An antibody Fv against an Hsp20/alpha crystallin family protein

The surface covered by this antibody Fv was a patch of β-strands and adjoining loops on an Hsp20/alpha crystallin family protein from Halobacteria. It mixed acidic side chains with aliphatic ones. All structures and changes in binding described here came from computation, not experiment.

Target sequence: MQTPHQLRSAADEQEDVTITQREHEGETEVIVDFGPGVEASIDTVGDTAIVVAGDHQLEFEVPEGATEVTTNDGMLIIRG

Starting design: VH: QVQLVQSGAEVKKPGSSVKVSCKASGGSLSSGALSWVRQAPGQGLEYLGWISYVRGTAKYNEKFKGRVTITADKSTSTAYMELSSLRSEDTAVYYCAREDTGGRLDDIKEYWGQGTMVTVSS VL: DVVMTQSPLSLPVTLGQPASISCRSSQSSLHSNSNRSMYWFQQRPGQSPRRLIYKGSNRDSGVPDRFSGSGSGTDFTLKISRVEAEDVGVYYCMQDLNGSWTFGQGTKLEIK

Backbone model:
Amino acid sequence: MQTPHQLRSAADEQEDVTITQREHEGETEVIVDFGPGVEASIDTVGDTAIVVAGDHQLEFEVPEGATEVTTNDGMLIIRG
Amino acid sequence: QVQLVQSGAEVKKPGSSVKVSCKASGGSLSSGALSWVRQAPGQGLEYLGWISYVRGTAKYNEKFKGRVTITADKSTSTAYMELSSLRSEDTAVYYCAREDTGGRLDDIKEYWGQGTMVTVSS
Amino acid sequence: DVVMTQSPLSLPVTLGQPASISCRSSQSSLHSNSNRSMYWFQQRPGQSPRRLIYKGSNRDSGVPDRFSGSGSGTDFTLKISRVEAEDVGVYYCMQDLNGSWTFGQGTKLEIK
Repeated sequence: MQTPHQLRSAADEQEDVTITQREHEGETEVIVDFGPGVEASIDTVGDTAIVVAGDHQLEFEVPEGATEVTTNDGMLIIRG
Repeated sequence: QVQLVQSGAEVKKPGSSVKVSCKASGGSLSSGALSWVRQAPGQGLEYLGWISYVRGTAKYNEKFKGRVTITADKSTSTAYMELSSLRSEDTAVYYCAREDTGGRLDDIKEYWGQGTMVTVSS
Repeated sequence: DVVMTQSPLSLPVTLGQPASISCRSSQSSLHSNSNRSMYWFQQRPGQSPRRLIYKGSNRDSGVPDRFSGSGSGTDFTLKISRVEAEDVGVYYCMQDLNGSWTFGQGTKLEIK
């Protein structure tokens, strides 16, 4: 599972956006942290996902192999 | 269980506008995208566009860009589709549809409204 | 823009026999698995459309396993392994390319 380039670009361009990728029991987990004091919300339709967190509004293609796309507080979590 | 309930049938004159509503009942539309599809009598499905409740903005089929406006009101769990400059070929049943993932991409639920007949005649 | 071409447009099938519906897209998906851009819908007489297959091969809840979707490149297929009387209706493919959704013309399936 590859991290969407739109999310990587946001992390590269914004000092308060960080991406962590980790393996957990054979599953890849991508966590995008949008910084303190924000809550993330997400819509998905087909292969398109839209995340809003504070001033961040991102549209990205759901990665191949992803089985879950969720939010928790200021984080976007993609598992697959 | 979520149900999508649409507004009633309408008869319109050419050149006017129509606004169709789609209300979620038995749940909330605080997240999830909602789309609009139409079907002319005896013909196939045609996509108009969709709206993200999270972002509050719509994407449109290029064919209808400039004539269609899709909006949503989160407080009433209601989405709207407005089509302007109506022509006779806009006579169709208009459907709303929605996906509900609950975060899981291998178990996506889909809901359709009952359809709204819009007749454009002079 | 994208054009989805379905064939056949009319499909009479003997009860219990297999059926196959093809769609061809004018534009290829950029996914490594282009089939995941494909969605299949069924519309029974007098009813709203119902999604059968999403992201190429995932069956919606309550869709029998006799329905399957496959394809690659620009050519996609919905198969019904054994047609039953309840399968009568019109079938539509749809391709999702970056949030731009295009339906095929539909295939009317009938029991002959």

Antibody residues are marked heavy or light and numbered sequentially along each chain. In the starting model, heavy A33, heavy W50 and light W101 gathered around target V45. The first two heavy-chain loops hydrogen-bonded to target D43, the third lay along target A66 to V69, and the light chain faced target D47, E61 and E64. Each round mutated the best design so far.

Round 1. Heavy S52A removed a CDR-H2 hydroxyl that had hydrogen-bonded to target D43. The mutation likely disfavored complex formation and was dropped. The variant could not be placed reliably on the target, but alanine has no side-chain donor to offer a carboxylate, so the missing bond was a plausible cause.

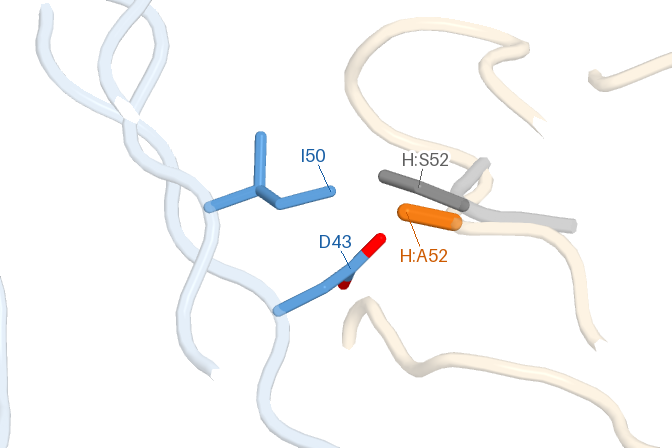
Heavy S52A beside target D43 and I50, with the old side chain in gray, the new one in orange and target residues in blue. Throughout, dashed lines are the polar contacts of just the one model drawn; the text follows the consensus of the predictions, so the two can differ.

Round 2. Heavy V54I, R55I, E99H and K109L were made together. Heavy V54 had rested against target S41, I42, D43 and V52, and heavy R55 had touched target I50 and formed a salt bridge with target E59. Heavy E99 had hydrogen-bonded to the backbone of target G46, while heavy K109 had no lasting contact. With these mutations applied, contact with the target was expected to weaken, and they were discarded. No dependable binding geometry emerged. Crowding by the larger heavy I54 was one of several possible causes.

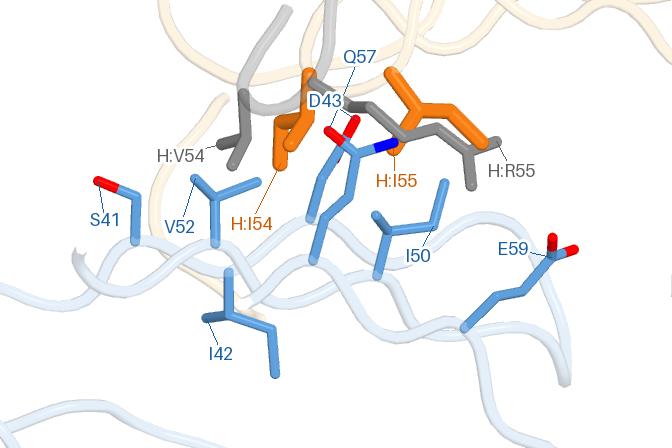
Heavy V54I and R55I among target S41, I42, D43, I50, V52, Q57 and E59.

Round 3. Heavy L105Q and D106N accompanied light R36H and K55H. The leucine had lain along target A66 to V69, the aspartate had grazed target T67, and both light-chain residues had formed salt bridges with target D47. This binder was predicted to hold the target far more loosely and was set aside. Its placement was uncertain. Histidine is mostly uncharged at neutral pH and glutamine is polar, so both charge pairing and hydrophobic packing may have suffered.

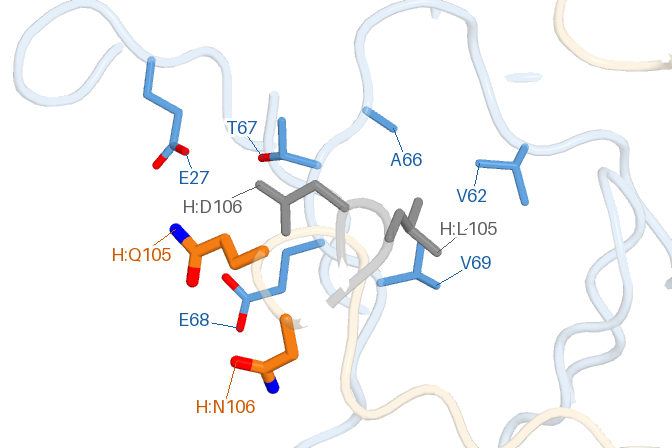
Heavy L105Q and D106N, overlaid on the earlier design's pose, near target V62 and A66 to V69.

Round 4. Heavy K59G was combined with light N33F, Y39W and K55F. Heavy K59 had paired with target E59, and light K55 with target D47. The backbone of light N33 had hydrogen-bonded to target E64, and light Y39 had brushed target G46 and D47. The modelled complex was much less tight than that of the best design so far, which stayed in place. The new contacts could not be established, though removing two positive charges from an acidic interface and adding bulky rings could each have contributed.

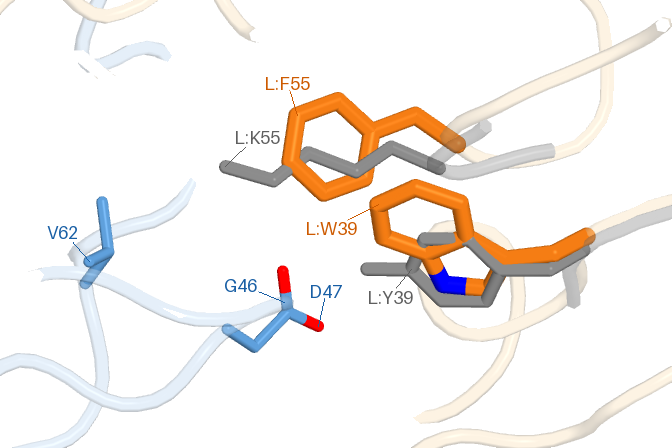
Light K55F and Y39W, superimposed on the earlier design's pose, beside target G46, D47 and V62.

Round 5. Heavy G32H and R104N replaced a glycine whose backbone had hydrogen-bonded to target D43 and an arginine that had only skimmed target T67. The pair likely disfavored complex formation strongly and was not kept. No trustworthy structure resulted. The histidine ring may have been too large for its site, or the arginine may have mattered more than its faint contact suggested.

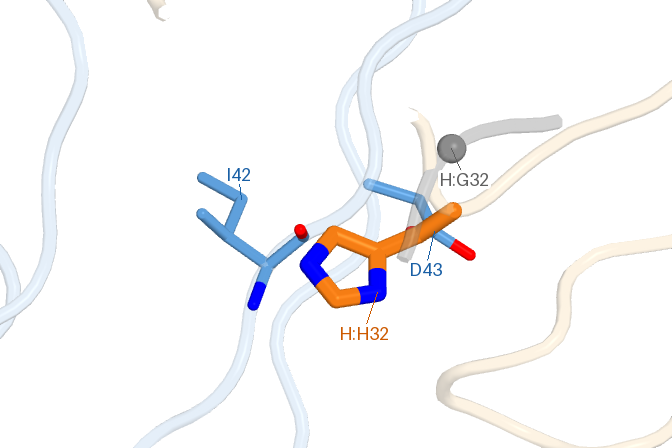
Heavy G32H, laid over the earlier design's pose, next to target I42 and D43.

Round 6. Heavy S52A was paired with light N33D. The serine had bonded to target D43 through its hydroxyl, and the asparagine to target E64 through its backbone. Once both mutations were applied, the predicted hold on the target weakened, and neither was retained. The binding geometry remained unsettled. The result resembled that of heavy S52A alone, so any repulsion between the new aspartate and target E64 was conjecture.

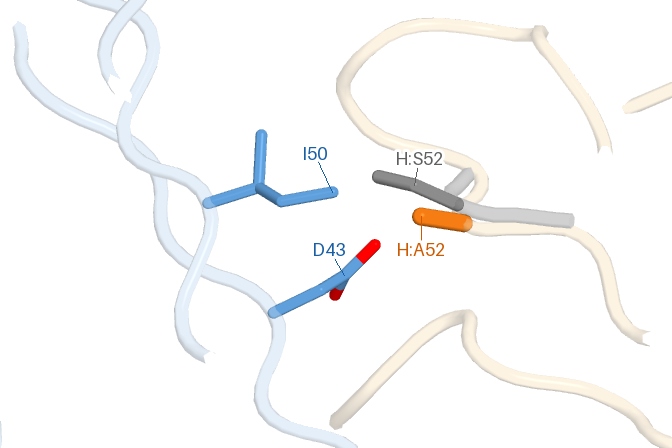
Heavy S52A with target D43 and I50.

Round 7. Heavy G103I and light G99S gave side chains to two glycines. Heavy G103 had shared a backbone hydrogen bond with target V69, whereas light G99 had scarcely reached target T48. For this binder, the prediction was looser binding, and the glycines stayed. The model offered no firm placement. A β-branched isoleucine restricts the main chain and might have hindered the pairing of backbones, although its effect was not isolated.

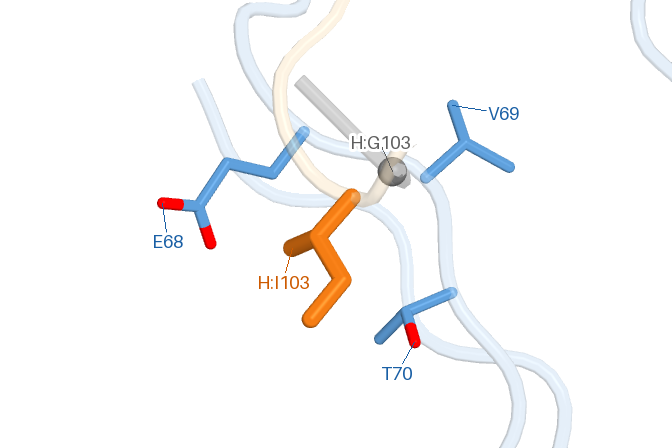
Heavy G103I alongside target E68, V69 and T70.

Round 8. Heavy T57A and E99H changed a threonine with no stable target contact and the glutamate that had bonded to the backbone of target G46. The resulting complex was computed to be far less tight than that of the best design so far, and the variant was dropped. Its contacts were undetermined. Heavy E99H had now appeared in two unfavorable combinations, suggesting without proving that histidine was a poor substitute for this hydrogen-bond acceptor.

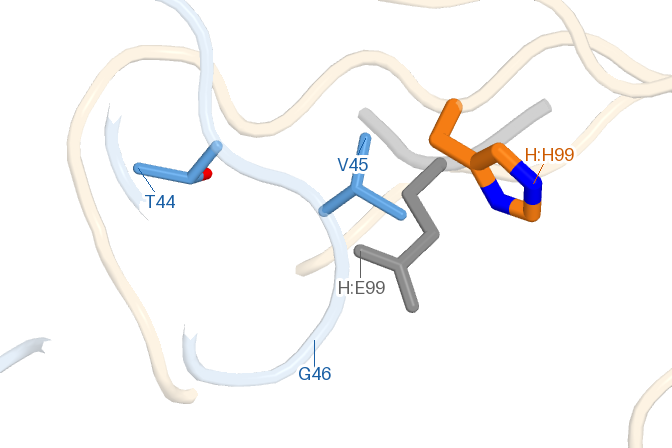
Heavy E99H near target T44, V45 and G46.

Round 9. Heavy A33L and L105W enlarged two hydrophobic residues, the first lying against target V45 and the second along target A66 to V69. The mutations likely worked heavily against complex formation and were discarded. No reliable arrangement of the partners was found. Both sites were already in contact with the target, so extra volume at either may have pushed the surfaces apart.

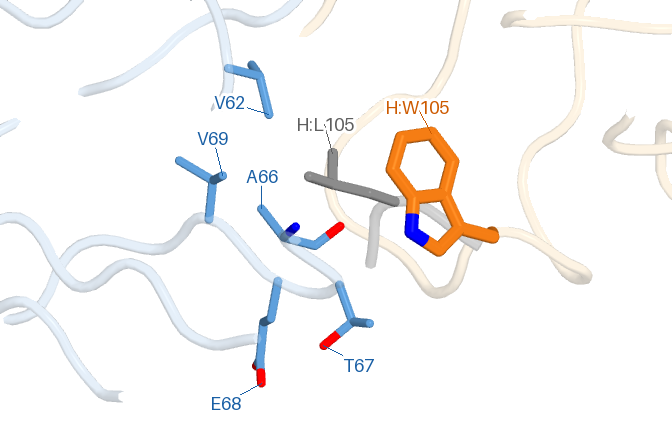
Heavy L105W, overlaid on the earlier design's pose, with target V62 and A66 to V69.

Round 10. Heavy R104G removed the CDR-H3 side chain that had grazed target T67. With this mutation, contact with the target was expected to weaken sharply, so the arginine stayed. The variant had no well-defined position, and the faint original contact did not explain so large an effect. Since asparagine here had also been part of an unfavorable variant, arginine may have supported the loop's shape or supplied a general attraction to the acidic target.

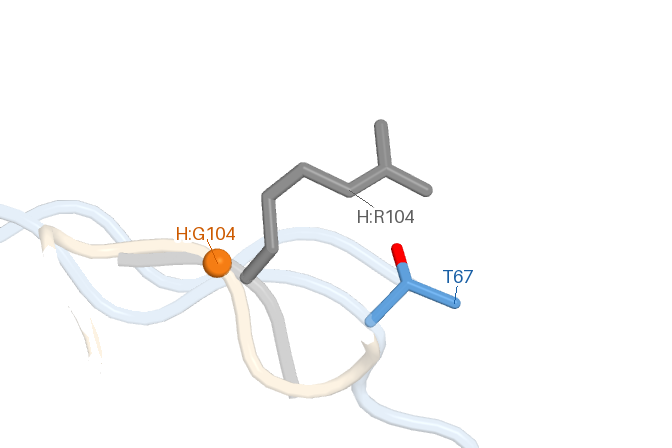
Heavy R104G beside target T67.

Round 11. Heavy G32A, K59R and D106Y were combined with light H31R. The backbone of heavy G32 had bonded to target D43, heavy K59 had paired with target E59, and heavy D106 had brushed target T67. Light H31 had hydrogen-bonded to target D47 and E61. This binder was predicted to grip the target more tightly and became the best design so far. Heavy A32 and R59 preserved the earlier interactions, and heavy Y106 settled against target T67. Light R31 packed against target D47, formed a salt bridge with it, and gained a hydrogen bond to the backbone of target V62 that light R36 lost. Better charge matching and added packing probably helped, but no single mutation could be credited.

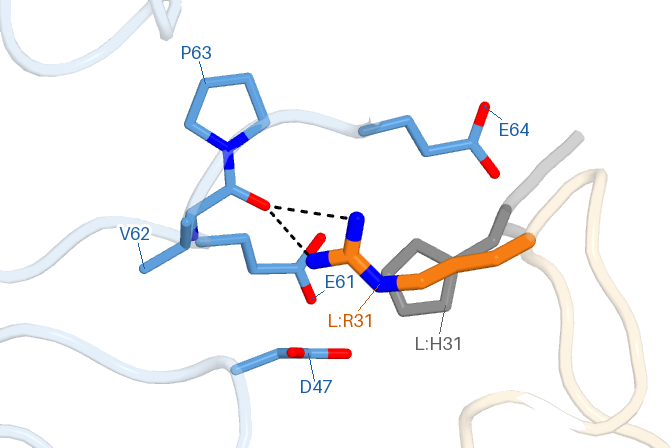
Light H31R among target D47, E61, V62, P63 and E64.

Round 12. Heavy A32H and G103M enlarged two residues whose backbones had bonded to target D43 and V69, respectively. The modelled complex held together far less tightly than that of the best design so far, and both mutations were dropped. The new contacts could not be read with confidence. Together with rounds 5 and 7, this suggested little room for bulk at one or both positions.

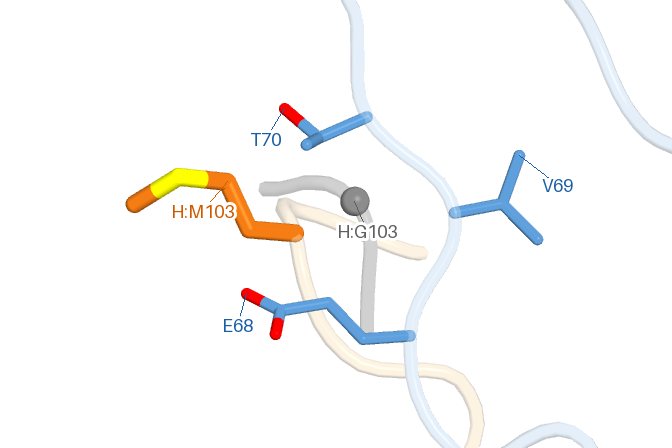
Heavy G103M next to target E68, V69 and T70.

Round 13. Heavy S31V altered a CDR-H1 serine in glancing contact with target I42, D43 and T44. It likely disfavored complex formation by a wide margin and was not kept. The valine still brushed target I42 and D43 but no longer target T44, and heavy W50 lost its packing against target T48. These small changes hardly explained the outcome, though a branched, nonpolar residue may have shifted how the loop sat.

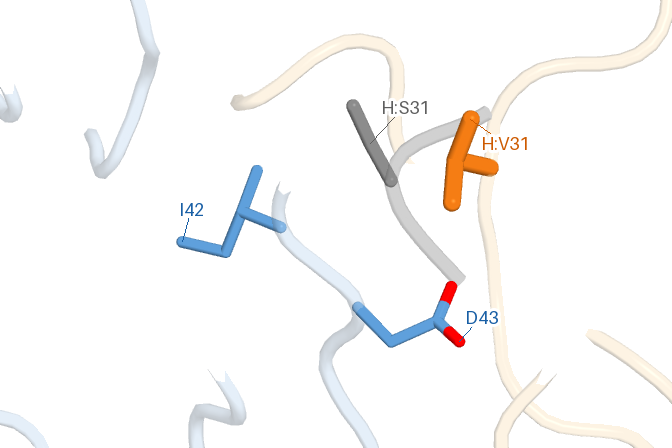
Heavy S31V beside target I42 and D43.

Round 14. Light R31S removed the arginine that had paired with target D47 and bonded to the backbone of target V62. For this binder, computed binding was looser, and the arginine was retained. Serine made no persistent target contact, presumably because it lacked both the reach and the charge. This single mutation supported a contribution from light R31 itself.

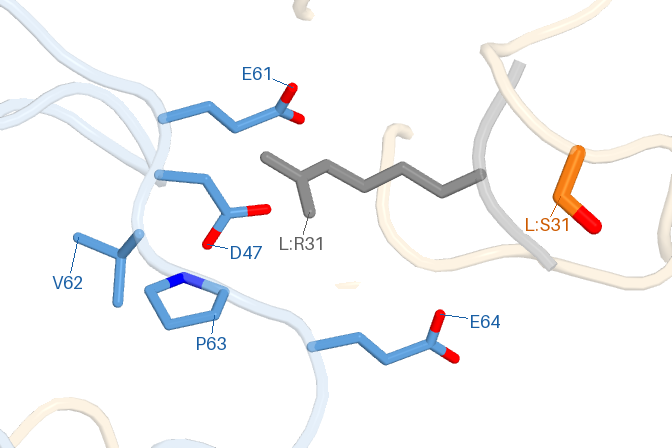
Light R31S with target D47 and E61 to E64.

Round 15. Heavy A32S and R55A were made together. The alanine's backbone had bonded to target D43, and the arginine had lain against target I50 and Q57 while forming a salt bridge with target E59. The predicted complex was tighter than that of the best design so far, and both mutations were carried forward. Heavy S32 kept the backbone bond, heavy A55 touched only target Q57, and heavy V54 lost contact with target I50. The contacts did not explain the gain. The salt bridge may have been dispensable because heavy R59 also paired with target E59.

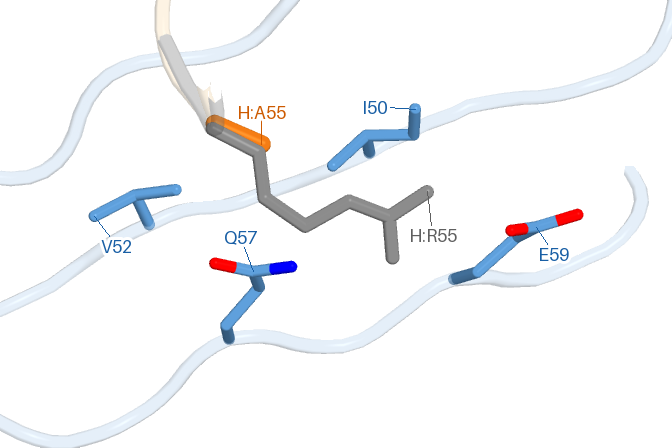
Heavy R55A near target I50, V52, Q57 and E59.

Round 16. Light W101F exchanged the CDR-L3 aromatic residue that had rested on target V45 for a smaller one. The mutation likely favored complex formation and was adopted. Phenylalanine packed against both target V45 and G46. Light D96 regained a hydrogen bond to the backbone of target D47, although this brought their negative charges close. The smaller ring may have let this target loop sit more snugly.

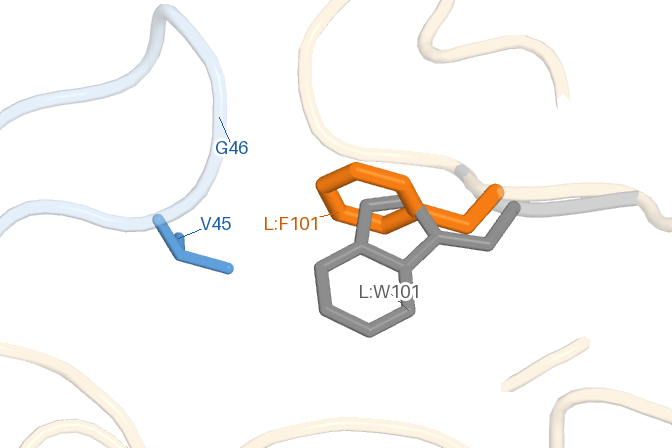
Light W101F against target V45 and G46.

The best design overall came from round 16 and was predicted to bind far better than the starting antibody. It carried heavy G32S, R55A, K59R and D106Y, with light H31R and W101F.

Final design: VH: QVQLVQSGAEVKKPGSSVKVSCKASGGSLSSSALSWVRQAPGQGLEYLGWISYVAGTARYNEKFKGRVTITADKSTSTAYMELSSLRSEDTAVYYCAREDTGGRLYDIKEYWGQGTMVTVSS VL: DVVMTQSPLSLPVTLGQPASISCRSSQSSLRSNSNRSMYWFQQRPGQSPRRLIYKGSNRDSGVPDRFSGSGSGTDFTLKISRVEAEDVGVYYCMQDLNGSFTFGQGTKLEIK

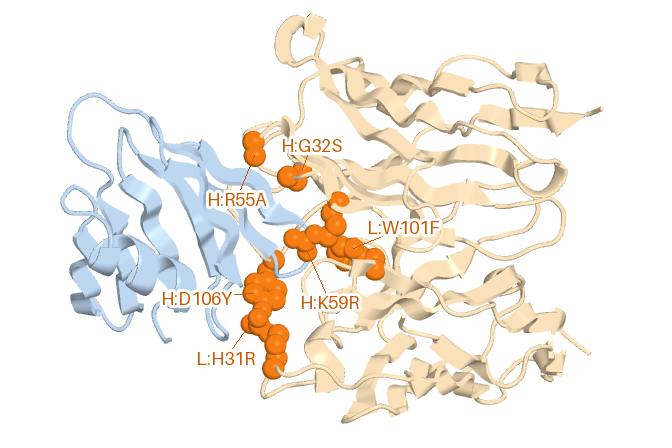
The whole final complex, with the target in pale blue, the antibody in pale orange and side chains that differ from the start as orange spheres.

The predictions favored positive side chains facing the acidic patches: light R31, R36 and K55 around target D47, and heavy R59 at target E59. In the final model, light R31 also reached target E61 and E64. Around target D43 and T44, the preference was for serine at heavy 31 and 52 and a small residue at heavy 32. Target V45 was best covered by heavy A33, heavy W50 and phenylalanine at light 101. Along target A66 to V69, the favored design used heavy G103 for backbone pairing, with heavy L105 and Y106 for packing.

The predictions argued against bulk at heavy 32, 33, 103 and 105, histidine at heavy 99, and loss of positive charge near target D47, although most of that evidence came from combined mutations. Contacts alone were an incomplete guide: heavy R55 could give up its salt bridge in a design predicted to bind better, while heavy R104, which hardly met the target, was best left in place.